# A nanobody against a Mangrovibacter transcriptional regulator

The surface this nanobody covers is largely helical. Small aliphatic side chains and a phenylalanine form a nonpolar patch, bordered by glutamines, arginines and a few acidic residues. It belongs to a transcriptional regulator from Mangrovibacter, of which the sequence here may be a single domain.

Target: MSHQDIIQTLVEWIDEHIDQPLNIDVVAQKSGYSKWYLQRMFRGVMHQTLGDYIRQRRLAMAAEALRTTERPIFDIAMDYGYVSQQTFSRIFRRQFDRTPTDYRLQA

Starting nanobody: QVKLEESGGGLVQAGGSLRLSCAASGRTFSIFYMGWFRQTPGKERELVAAINWSGTKTHYADSVKGRFTISRDNAKSTVYLQMNSLKPEDTAVYYCAAGVSLRRPDYWGPGTQVTVSS

This is the structural model for those sequences.
């Protein structure tokens, strides 16, 4: 099984479980590889770190929730693992060039 | 902020091929679904093809299935549309789009004209 096949399968699993507490320890235990070896494989295949990938997917899911639900922004931020709404808003603006409120209100 | 720029459009004979490219600049390209839309005069834009952030899932409009192929290269921040067996009805402005969902794309390119002559 190639590194590409291993990482592709892992990416699919991460995407299915992105709403759960995921960190390198959890993902390594699921994969059966050491944290160090997993990070090397992941970086080689995905051209980014595993942590960056998880953060990106969570941010994307939060953005989708902003537009598909009426849930308070605070609740969305907490559900996707941000320590505060202020931190979420800063990170969100950096990626999307808009506040979470403005993003939600754009028809 | 993300900017999208299409290239590869032009005039081609029916039955011919073109390859469109969409180069993305700005922050993380790999967060986005990428897609190609097209628009003919008097009609609304329609989704032609879409590819998810990792390249593992693709979708095509029925009218282009088997003829068009979407792909992406995240290392180069580029998405491609290979268009084969082109028909006059494929004539349109083709737009690259990016978003966490393509129901409401977050970013659009300026578009590139594709003209298929009989």
């Amino acid at each position: 099984m190639s590194h590409q096949d291993i990482i592709q399968t892992l990416v699919e699993w991460i995407d299915e479980h992105i709403d759960q507490p995921l960190n390198i320890d959890v993902v390594a235990q699921k994969s059966g590889y050491s944290k160090w070896y997993l990070q090397r494989m992941f970086r080689g295949v995905m051209h980014q770190t595993l942590g960056d990938y998880i953060r990106q997917r969570r941010l994307a899911m939060a953005a989708e929730a902003l537009r598909t639900t009426e849930r308070p922004i605070f609740d969305i931020a907490m559900d996707y693992g941000y320590v505060s709404q202020q931190t979420f808003s800063r990170i969100f603006r950096r990626q999307f060039d808009r506040t979470p409120t403005d993003y939600r209100l754009q028809a | 902020q993300v900017k999208l720029e299409e290239s590869g459009g032009g005039l081609v004979q029916a039955g011919g091929s073109l390859r469109l490219s969409c180069a993305a600049s700005g922050r993380t390209f790999s967060i986005f679904y990428m897609g190609w839309f097209r628009q003919t005069p008097g009609k609304e834009r329609e989704l032609v093809a879409a590819i998810n952030w990792s390249g593992t899932k693709t979708h095509y409009a029925d009218s282009v299935k088997g003829r068009f192929t979407i792909s992406r290269d995240n290392a180069k921040s580029t998405v491609y549309l290979q268009m084969n067996s082109l028909k006059p009805e494929d004539t349109a402005v083709y737009y690259c789009a990016a978003g966490v969902s393509l129901r409401r794309p977050d970013y659009w390119g300026p578009g590139t004209q594709v003209t298929v002559s009989s």

Numbering runs sequentially along each chain and follows no antibody scheme. At the outset, the binder's CDR1 lies across target Q56, L59, A60 and Q95, CDR2 sits by target Y53 and R57, and CDR3 reaches target R67, F96 and R98.

Every structure, and every gain, loss or tie in binding, is a computational estimate rather than a measurement. Each mutant is compared with the parent, the best design up to that point. Mutated residues are always the binder's, and the residues they contact are the target's.

## F32Y, S54T and R104I

In the binder, F32 grazes target Q95 and F96, S54 grazes V11, and R104 lies against R67 and A107. The binder bearing these mutations is predicted to engage the target more tightly, and becomes the parent.

Y32 hydrogen-bonds to Q95 and rests on F96, while T54 brushes M46 and Y53. I104 keeps the backbone hydrogen bond to R67 without putting a positive charge beside it. The added hydroxyl and the relieved repulsion may both help, but their effects cannot be separated.

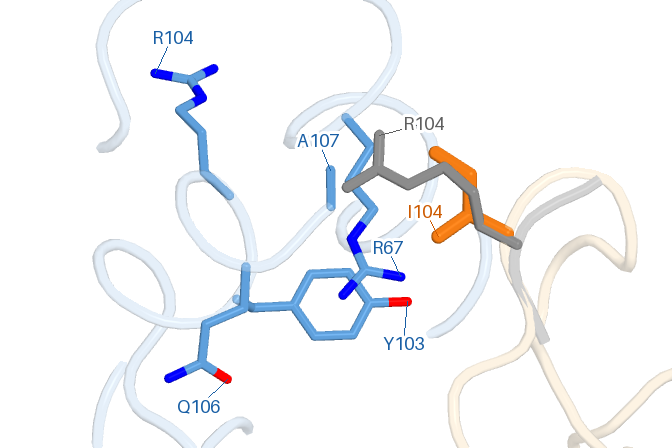
R104I near target R67 and A107, with the old side chain in gray, the new one in orange and target residues in blue. Only one of the repeated predictions is pictured each time, with dashes for its possible hydrogen bonds; the description keeps to bonds found in a majority of the models.

## R27I and I104T

Binder R27 lies along target R94 and Q95, hydrogen-bonding to the R94 backbone, and I104 touches A107. In the prediction, this variant performs far worse than the parent.

No reliable pose emerges. Losing the arginine's reach or the isoleucine's nonpolar surface could be responsible.

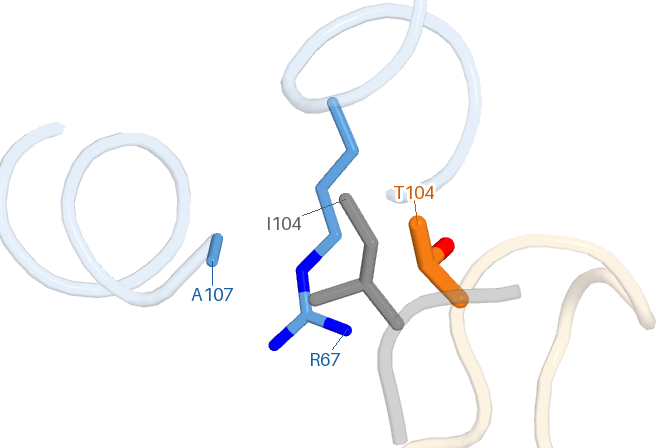
I104T beside target R67 and A107.

## T28H and Y107I

Binder T28 touches target Q56 and makes a backbone hydrogen bond to Q95, while Y107 bonds to D97 and the F96 backbone. The mutant's modelled grip loosens sharply.

H28 hydrogen-bonds to Q56 and touches Q95, but I107 finds no lasting partner. The lost tyrosine bonds are a plausible cost, though the histidine may contribute.

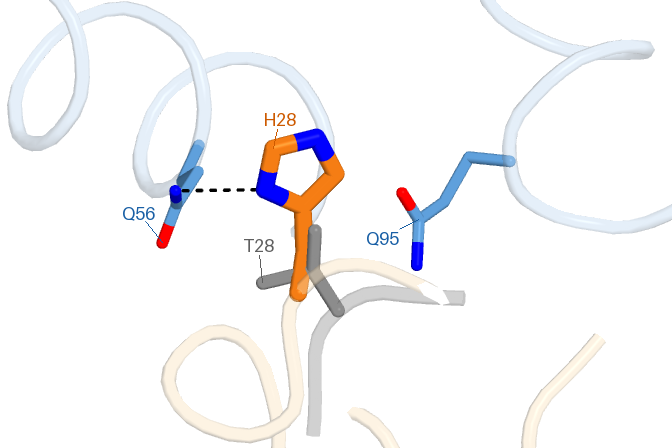
T28H beside target Q56 and Q95.

## T28S and S30V

Binder T28 and S30 both meet target Q56, the serine through a hydrogen bond. With these mutations, predicted affinity worsens.

S28 bonds to Q56, but V30, lacking a hydroxyl, only skims it. Binder I31 also loses touch with target L59 and A60, suggesting that CDR1 sits less snugly.

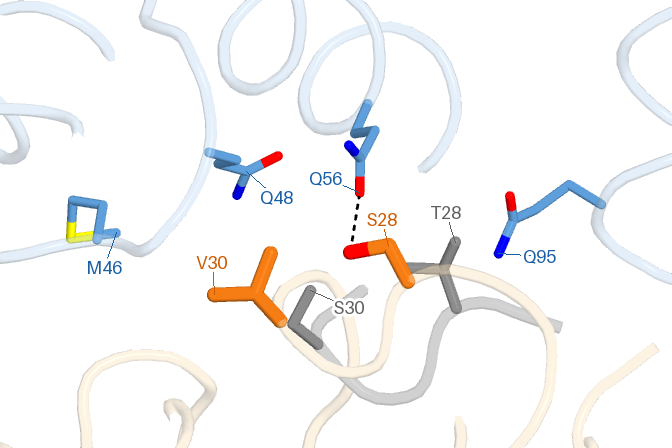
T28S and S30V near target M46, Q48, Q56 and Q95.

## Y32G, I104V and P105L

Binder Y32 engages target Q95 and F96, I104 meets R67 and A107, and P105 has no steady partner. Set against the parent, the mutant's computed binding is inferior.

The pose shifts. G32 only grazes R57, V104 lies against E64 and R67, and L105 remains unengaged. Removing the aromatic ring may let CDR1 slide.

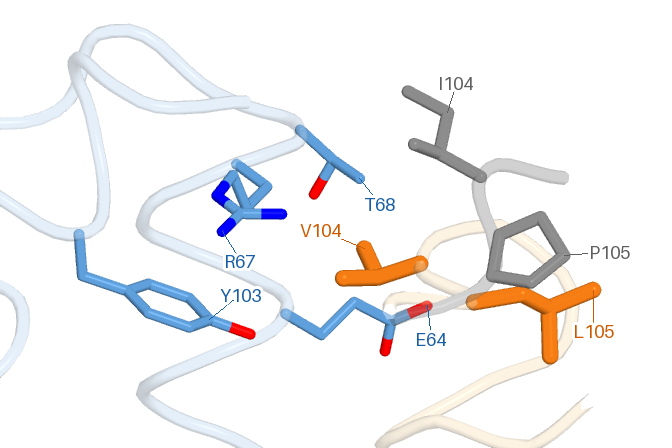
I104V and P105L near target E64, R67 and T68, with the old binder laid onto the new pose.

## S30N, Y32R and S101T

Binder S30 and Y32 hydrogen-bond to target Q56 and Q95 respectively, and S101 brushes E64. The binder bearing these mutations is expected to engage the target far less tightly.

It has no dependable pose. An arginine replacing the ring next to F96, on a surface already rich in arginine, is one possible cause.

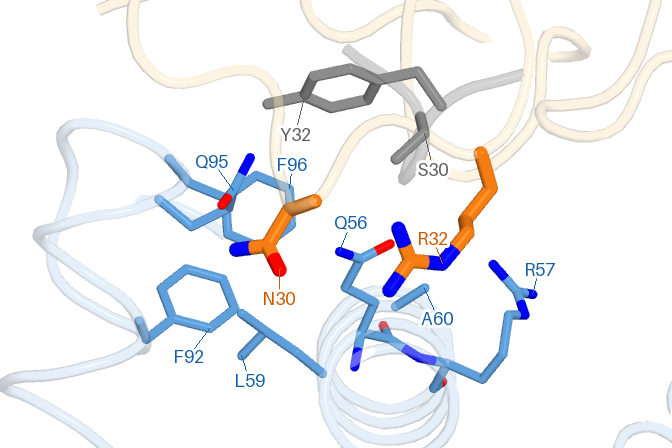
S30N and Y32R near target Q56, R57, Q95 and F96, with the mutant laid onto the parent's pose.

## R27Q, S30L and I104M

Binder R27 holds target R94 and Q95, S30 bonds to Q56, and I104 meets R67 and A107. This variant is computed to perform far worse than the parent.

M104 reproduces the isoleucine's contacts. Q27, however, has no steady partner, and L30 leans on Q48 without bonding to Q56, so the damage probably lies in CDR1.

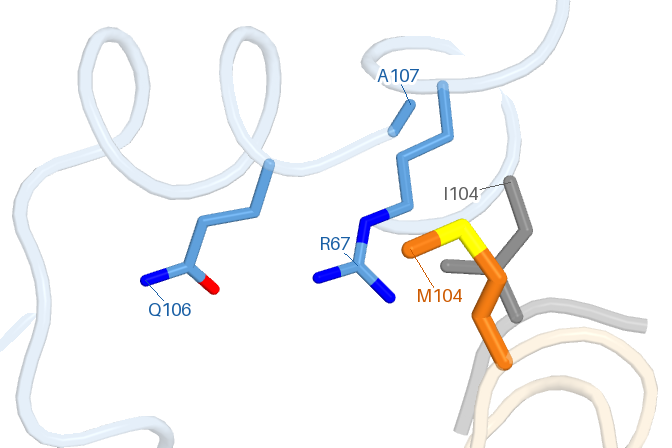
I104M beside target R67, Q106 and A107.

## R27L and I31L

Binder R27 reaches target R94 and Q95, while I31 nestles among Q56, L59, A60 and Q95. The mutant's predicted grip loosens.

L27 makes no stable contact. L31 keeps A60 and Q95 and gains a backbone hydrogen bond to R57, but leaves Q56 and L59. Either mutation could account for the decline.

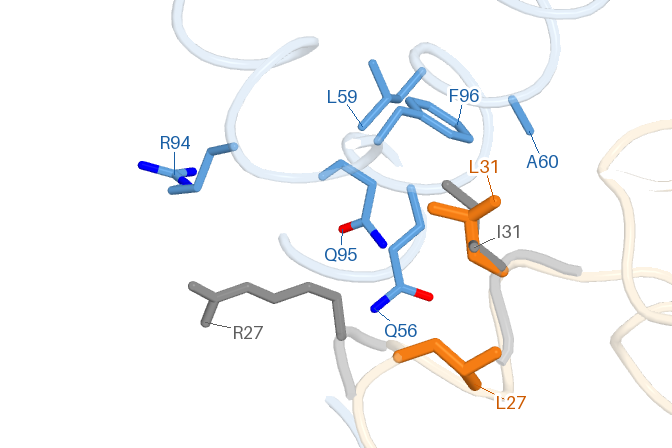
R27L and I31L near target L59, A60, R94 and Q95.

## I31L and T56F

Binder I31 occupies the same patch around target L59 and A60, and T56 scarcely reaches Q8. Predicted affinity improves, and this mutant becomes the parent.

With binder R27 in place, L31 keeps the isoleucine's contacts and adds F96. F56 spreads over Q8, V11 and M46. Both probably bury more nonpolar surface, and the result suggests that R27L was the liability in the preceding mutant.

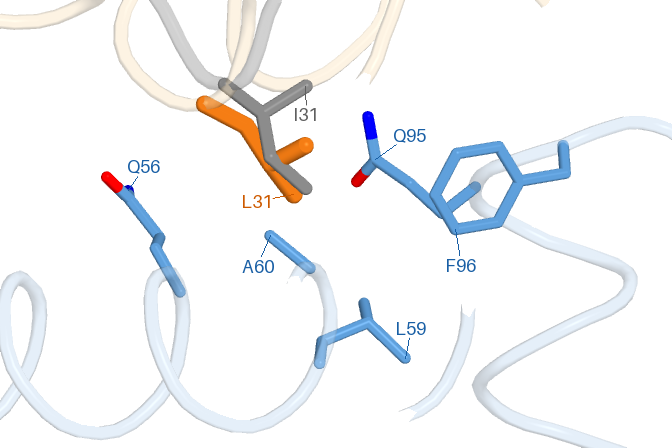
I31L among target Q56, L59, A60, Q95 and F96.

## Y32F, F56R and S101Y

Binder Y32 hydrogen-bonds to target Q95, F56 covers Q8, V11 and M46, and S101 grazes E64. Compared with the parent's, the mutant's modelled binding is far inferior.

R56 forms a salt bridge with E12 but abandons V11 and M46. Y101 touches T68, and F32 only skims Q95 and F96. The new contacts apparently cannot repay the lost packing and hydrogen bonds.

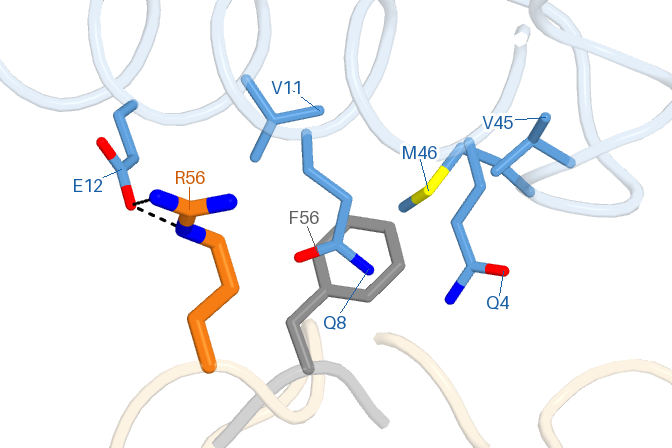
F56R near target Q8, V11, E12 and M46.

## W53K

Binder W53 rests against target Y53 and R57 and hydrogen-bonds to the tyrosine. The binder bearing W53K is predicted to engage the target much less tightly.

No trustworthy pose is found. Lysine lacks the broad indole face and would bring a positive charge near R57, either of which could explain the loss.

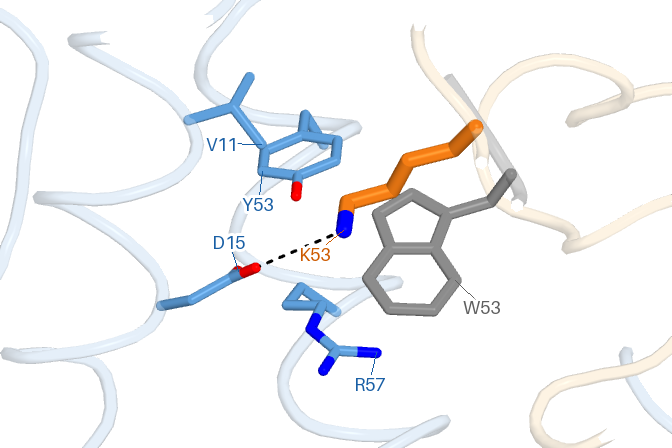
W53K near target D15, Y53 and R57.

## T28D

Binder T28 touches target Q56 and hydrogen-bonds to Q95. The T28D variant performs better in the prediction and becomes the parent.

D28 forms a salt bridge with R55 and hydrogen-bonds to Q56. Elsewhere, binder Q1 gains a backbone bond to target R94, and binder F56 leaves V11. The gain belongs to this lone mutation, most likely because its carboxylate pairs with an arginine that threonine left unused.

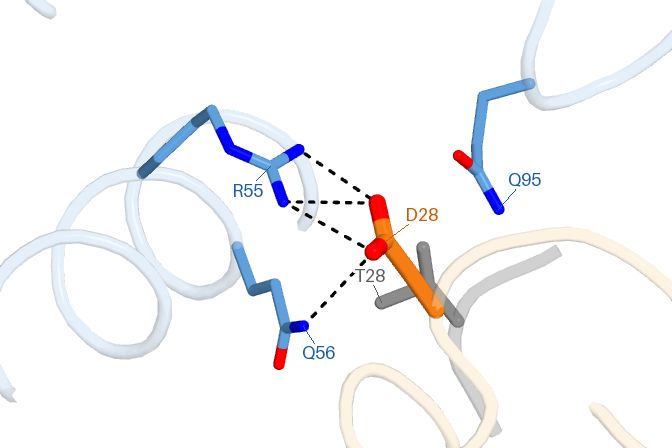
T28D beside target R55, Q56 and Q95.

## L31I

Binder L31 sits among target Q56, L59, A60 and Q95. On reversion to isoleucine, the computed grip loosens greatly.

I31 touches the same residues, so its own contacts do not explain the result. However, binder D28 loses its salt bridge, and binder Q1 its bond to target R94. Branching next to the backbone may alter how CDR1 settles. In this parent, leucine is clearly favored.

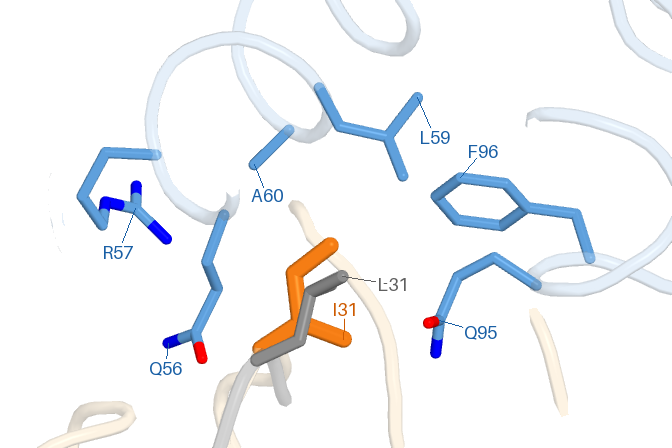
L31I among target Q56, L59, A60 and Q95.

## D28T and Y107S

Binder D28 pairs with target R55, and Y107 hydrogen-bonds to D97 and the Q95 backbone. Expected affinity worsens with these mutations.

T28 bonds to Q95 but gives up the salt bridge, and S107 has no steady partner. Both losses probably count, even though binder R27 gains a salt bridge with target D97.

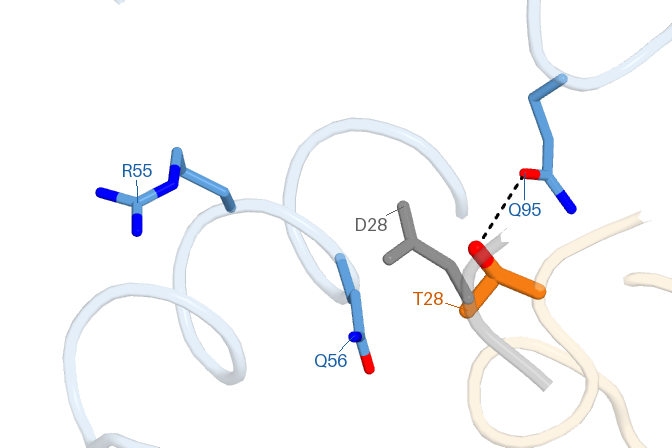
D28T beside target R55, Q56 and Q95.

## I104L and D106H

Binder I104 touches target A107, while D106 forms salt bridges with R67 and R98 and hydrogen-bonds to Y103. Against the parent, the mutant's predicted binding proves far inferior.

L104 keeps A107 and adds R67. H106 retains the bond to Y103 but pairs with neither arginine, making the missing negative charge the likelier cause.

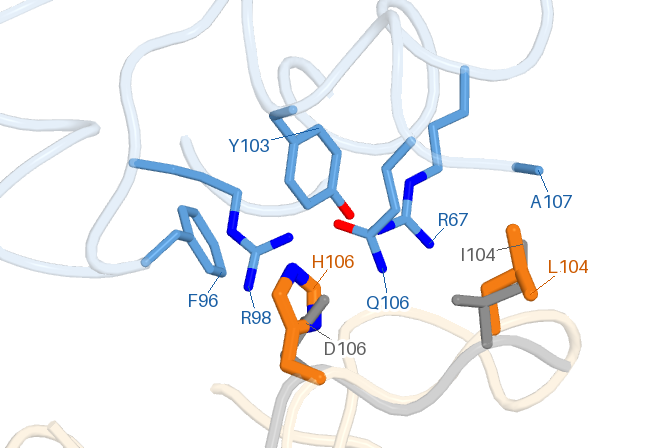
I104L and D106H near target R67, R98, Y103 and A107.

## L31T

Binder L31 fills the space by target Q56, L59, A60 and Q95. The binder bearing L31T is modelled to engage the target far less tightly.

T31 hydrogen-bonds to Q95 but loses the leucine's packing, and the salt bridge from binder D28 disappears again. Threonine is smaller and more polar, and shares isoleucine's branching, so it probably suits this patch poorly.

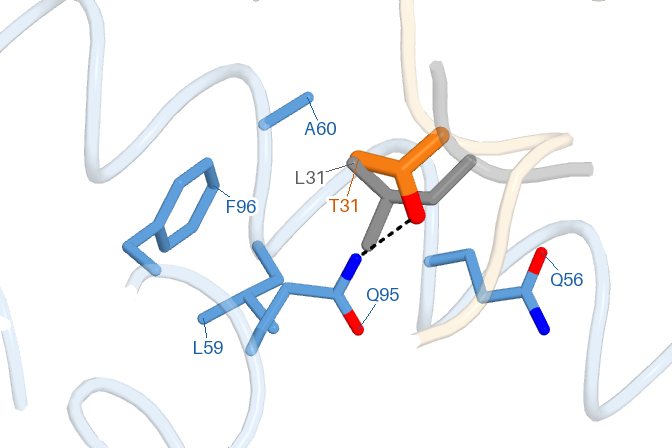
L31T near target L59, A60, Q95 and F96.

## R27P, D28G and L31F

Binder R27 lies against target R94, D28 pairs with R55, and L31 covers L59 and A60. This variant is predicted to perform far worse than the parent.

F31 keeps the leucine's contacts and reaches F96, but P27 and G28 merely graze Q95. Their lost interactions, and perhaps a changed loop shape, could explain the drop, leaving phenylalanine's own effect uncertain.

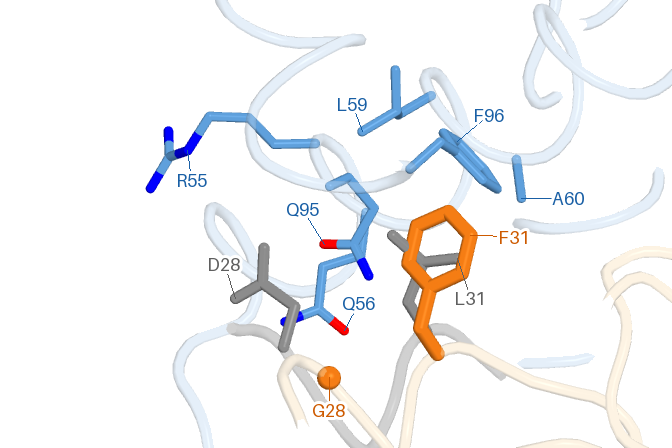
D28G and L31F near target R55, Q56, L59 and F96.

## Y32F and V100P

Binder Y32 engages target Q95 and F96, and V100 touches A60, A63, E64 and F96. The mutant's modelled grip loosens markedly.

P100 keeps the valine's contacts except E64, whereas F32 has no stable partner. The hydroxyl may be what holds the ring in place, although proline could also distort CDR3.

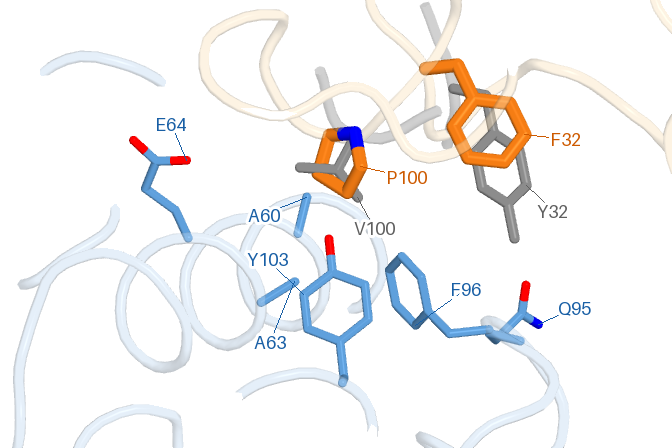
Y32F and V100P near target A60, A63, Q95 and F96.

## T54V and D106N

Binder T54 rests on target M46 and Y53, and D106 bridges R67 and R98. Predicted affinity worsens steeply.

No credible pose is obtained. Both mutations roughly preserve shape, which points to chemistry: asparagine cannot form salt bridges, and valine lacks a hydroxyl. The charge is the stronger suspect, given the earlier D106H mutant, but neither mutation is isolated.

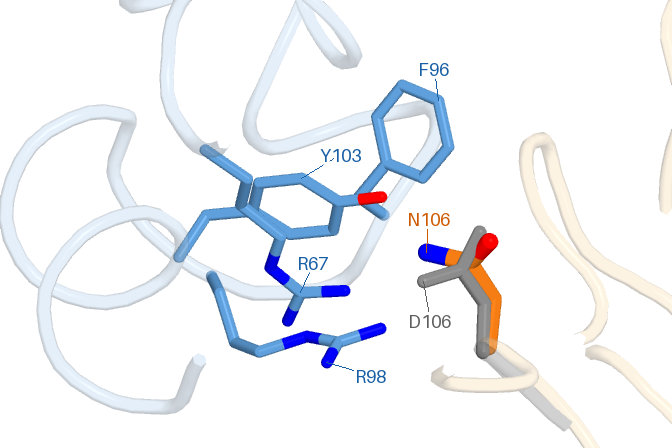
D106N near target R67, R98 and Y103, with the mutant laid onto the parent's pose.

## The final design

The best design overall carries T28D, I31L, F32Y, S54T, T56F and R104I. It is predicted to bind far better than the starting nanobody, and its interface is modelled with confidence.

Final nanobody: QVKLEESGGGLVQAGGSLRLSCAASGRDFSLYYMGWFRQTPGKERELVAAINWTGFKTHYADSVKGRFTISRDNAKSTVYLQMNSLKPEDTAVYYCAAGVSLRIPDYWGPGTQVTVSS

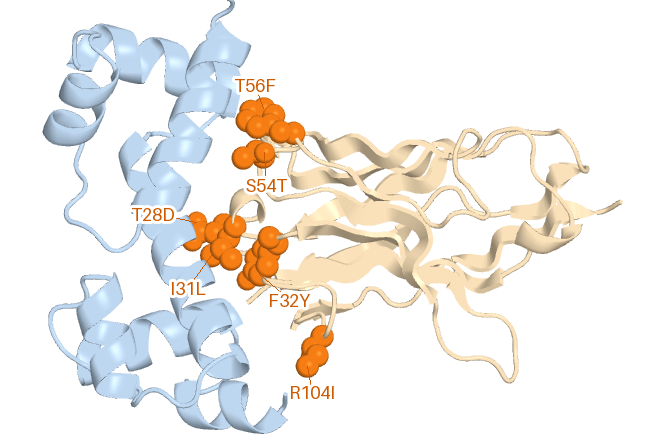
The final complex, with the target in pale blue, the binder in pale orange and side chains that differ from the start as orange spheres.

## What the target wants from a binder

The predictions favor a nonpolar center flanked by acidic side chains that meet the target's arginines. Single mutations give the firmest evidence. Binder position 31 prefers leucine to isoleucine or threonine over target L59 and A60, position 28 prefers aspartate to threonine beside target R55, and position 53 prefers tryptophan to lysine against target Y53 and R57.

Combined mutations give weaker support to the rest. They favor binder D106 between target R67 and R98, and hydrogen bonds from binder S30, Y32 and Y107 to target Q56, Q95 and D97 respectively. They also favor uncharged, nonpolar side chains such as binder F56 near target Q8 and binder I104 near target A107, with binder V100 over the central patch. Binder R27 appears worth keeping despite the like charge of target R94, since every mutant lacking it fares worse.

The changes to avoid, on these predictions, are neutralizing the binder's aspartates at 28 and 106, stripping hydroxyls from its hydrogen-bonding residues, and exchanging its interface aromatics for positive charges. Even a swap between isomers deserves caution at binder position 31, where the same local contacts can accompany very different computed binding.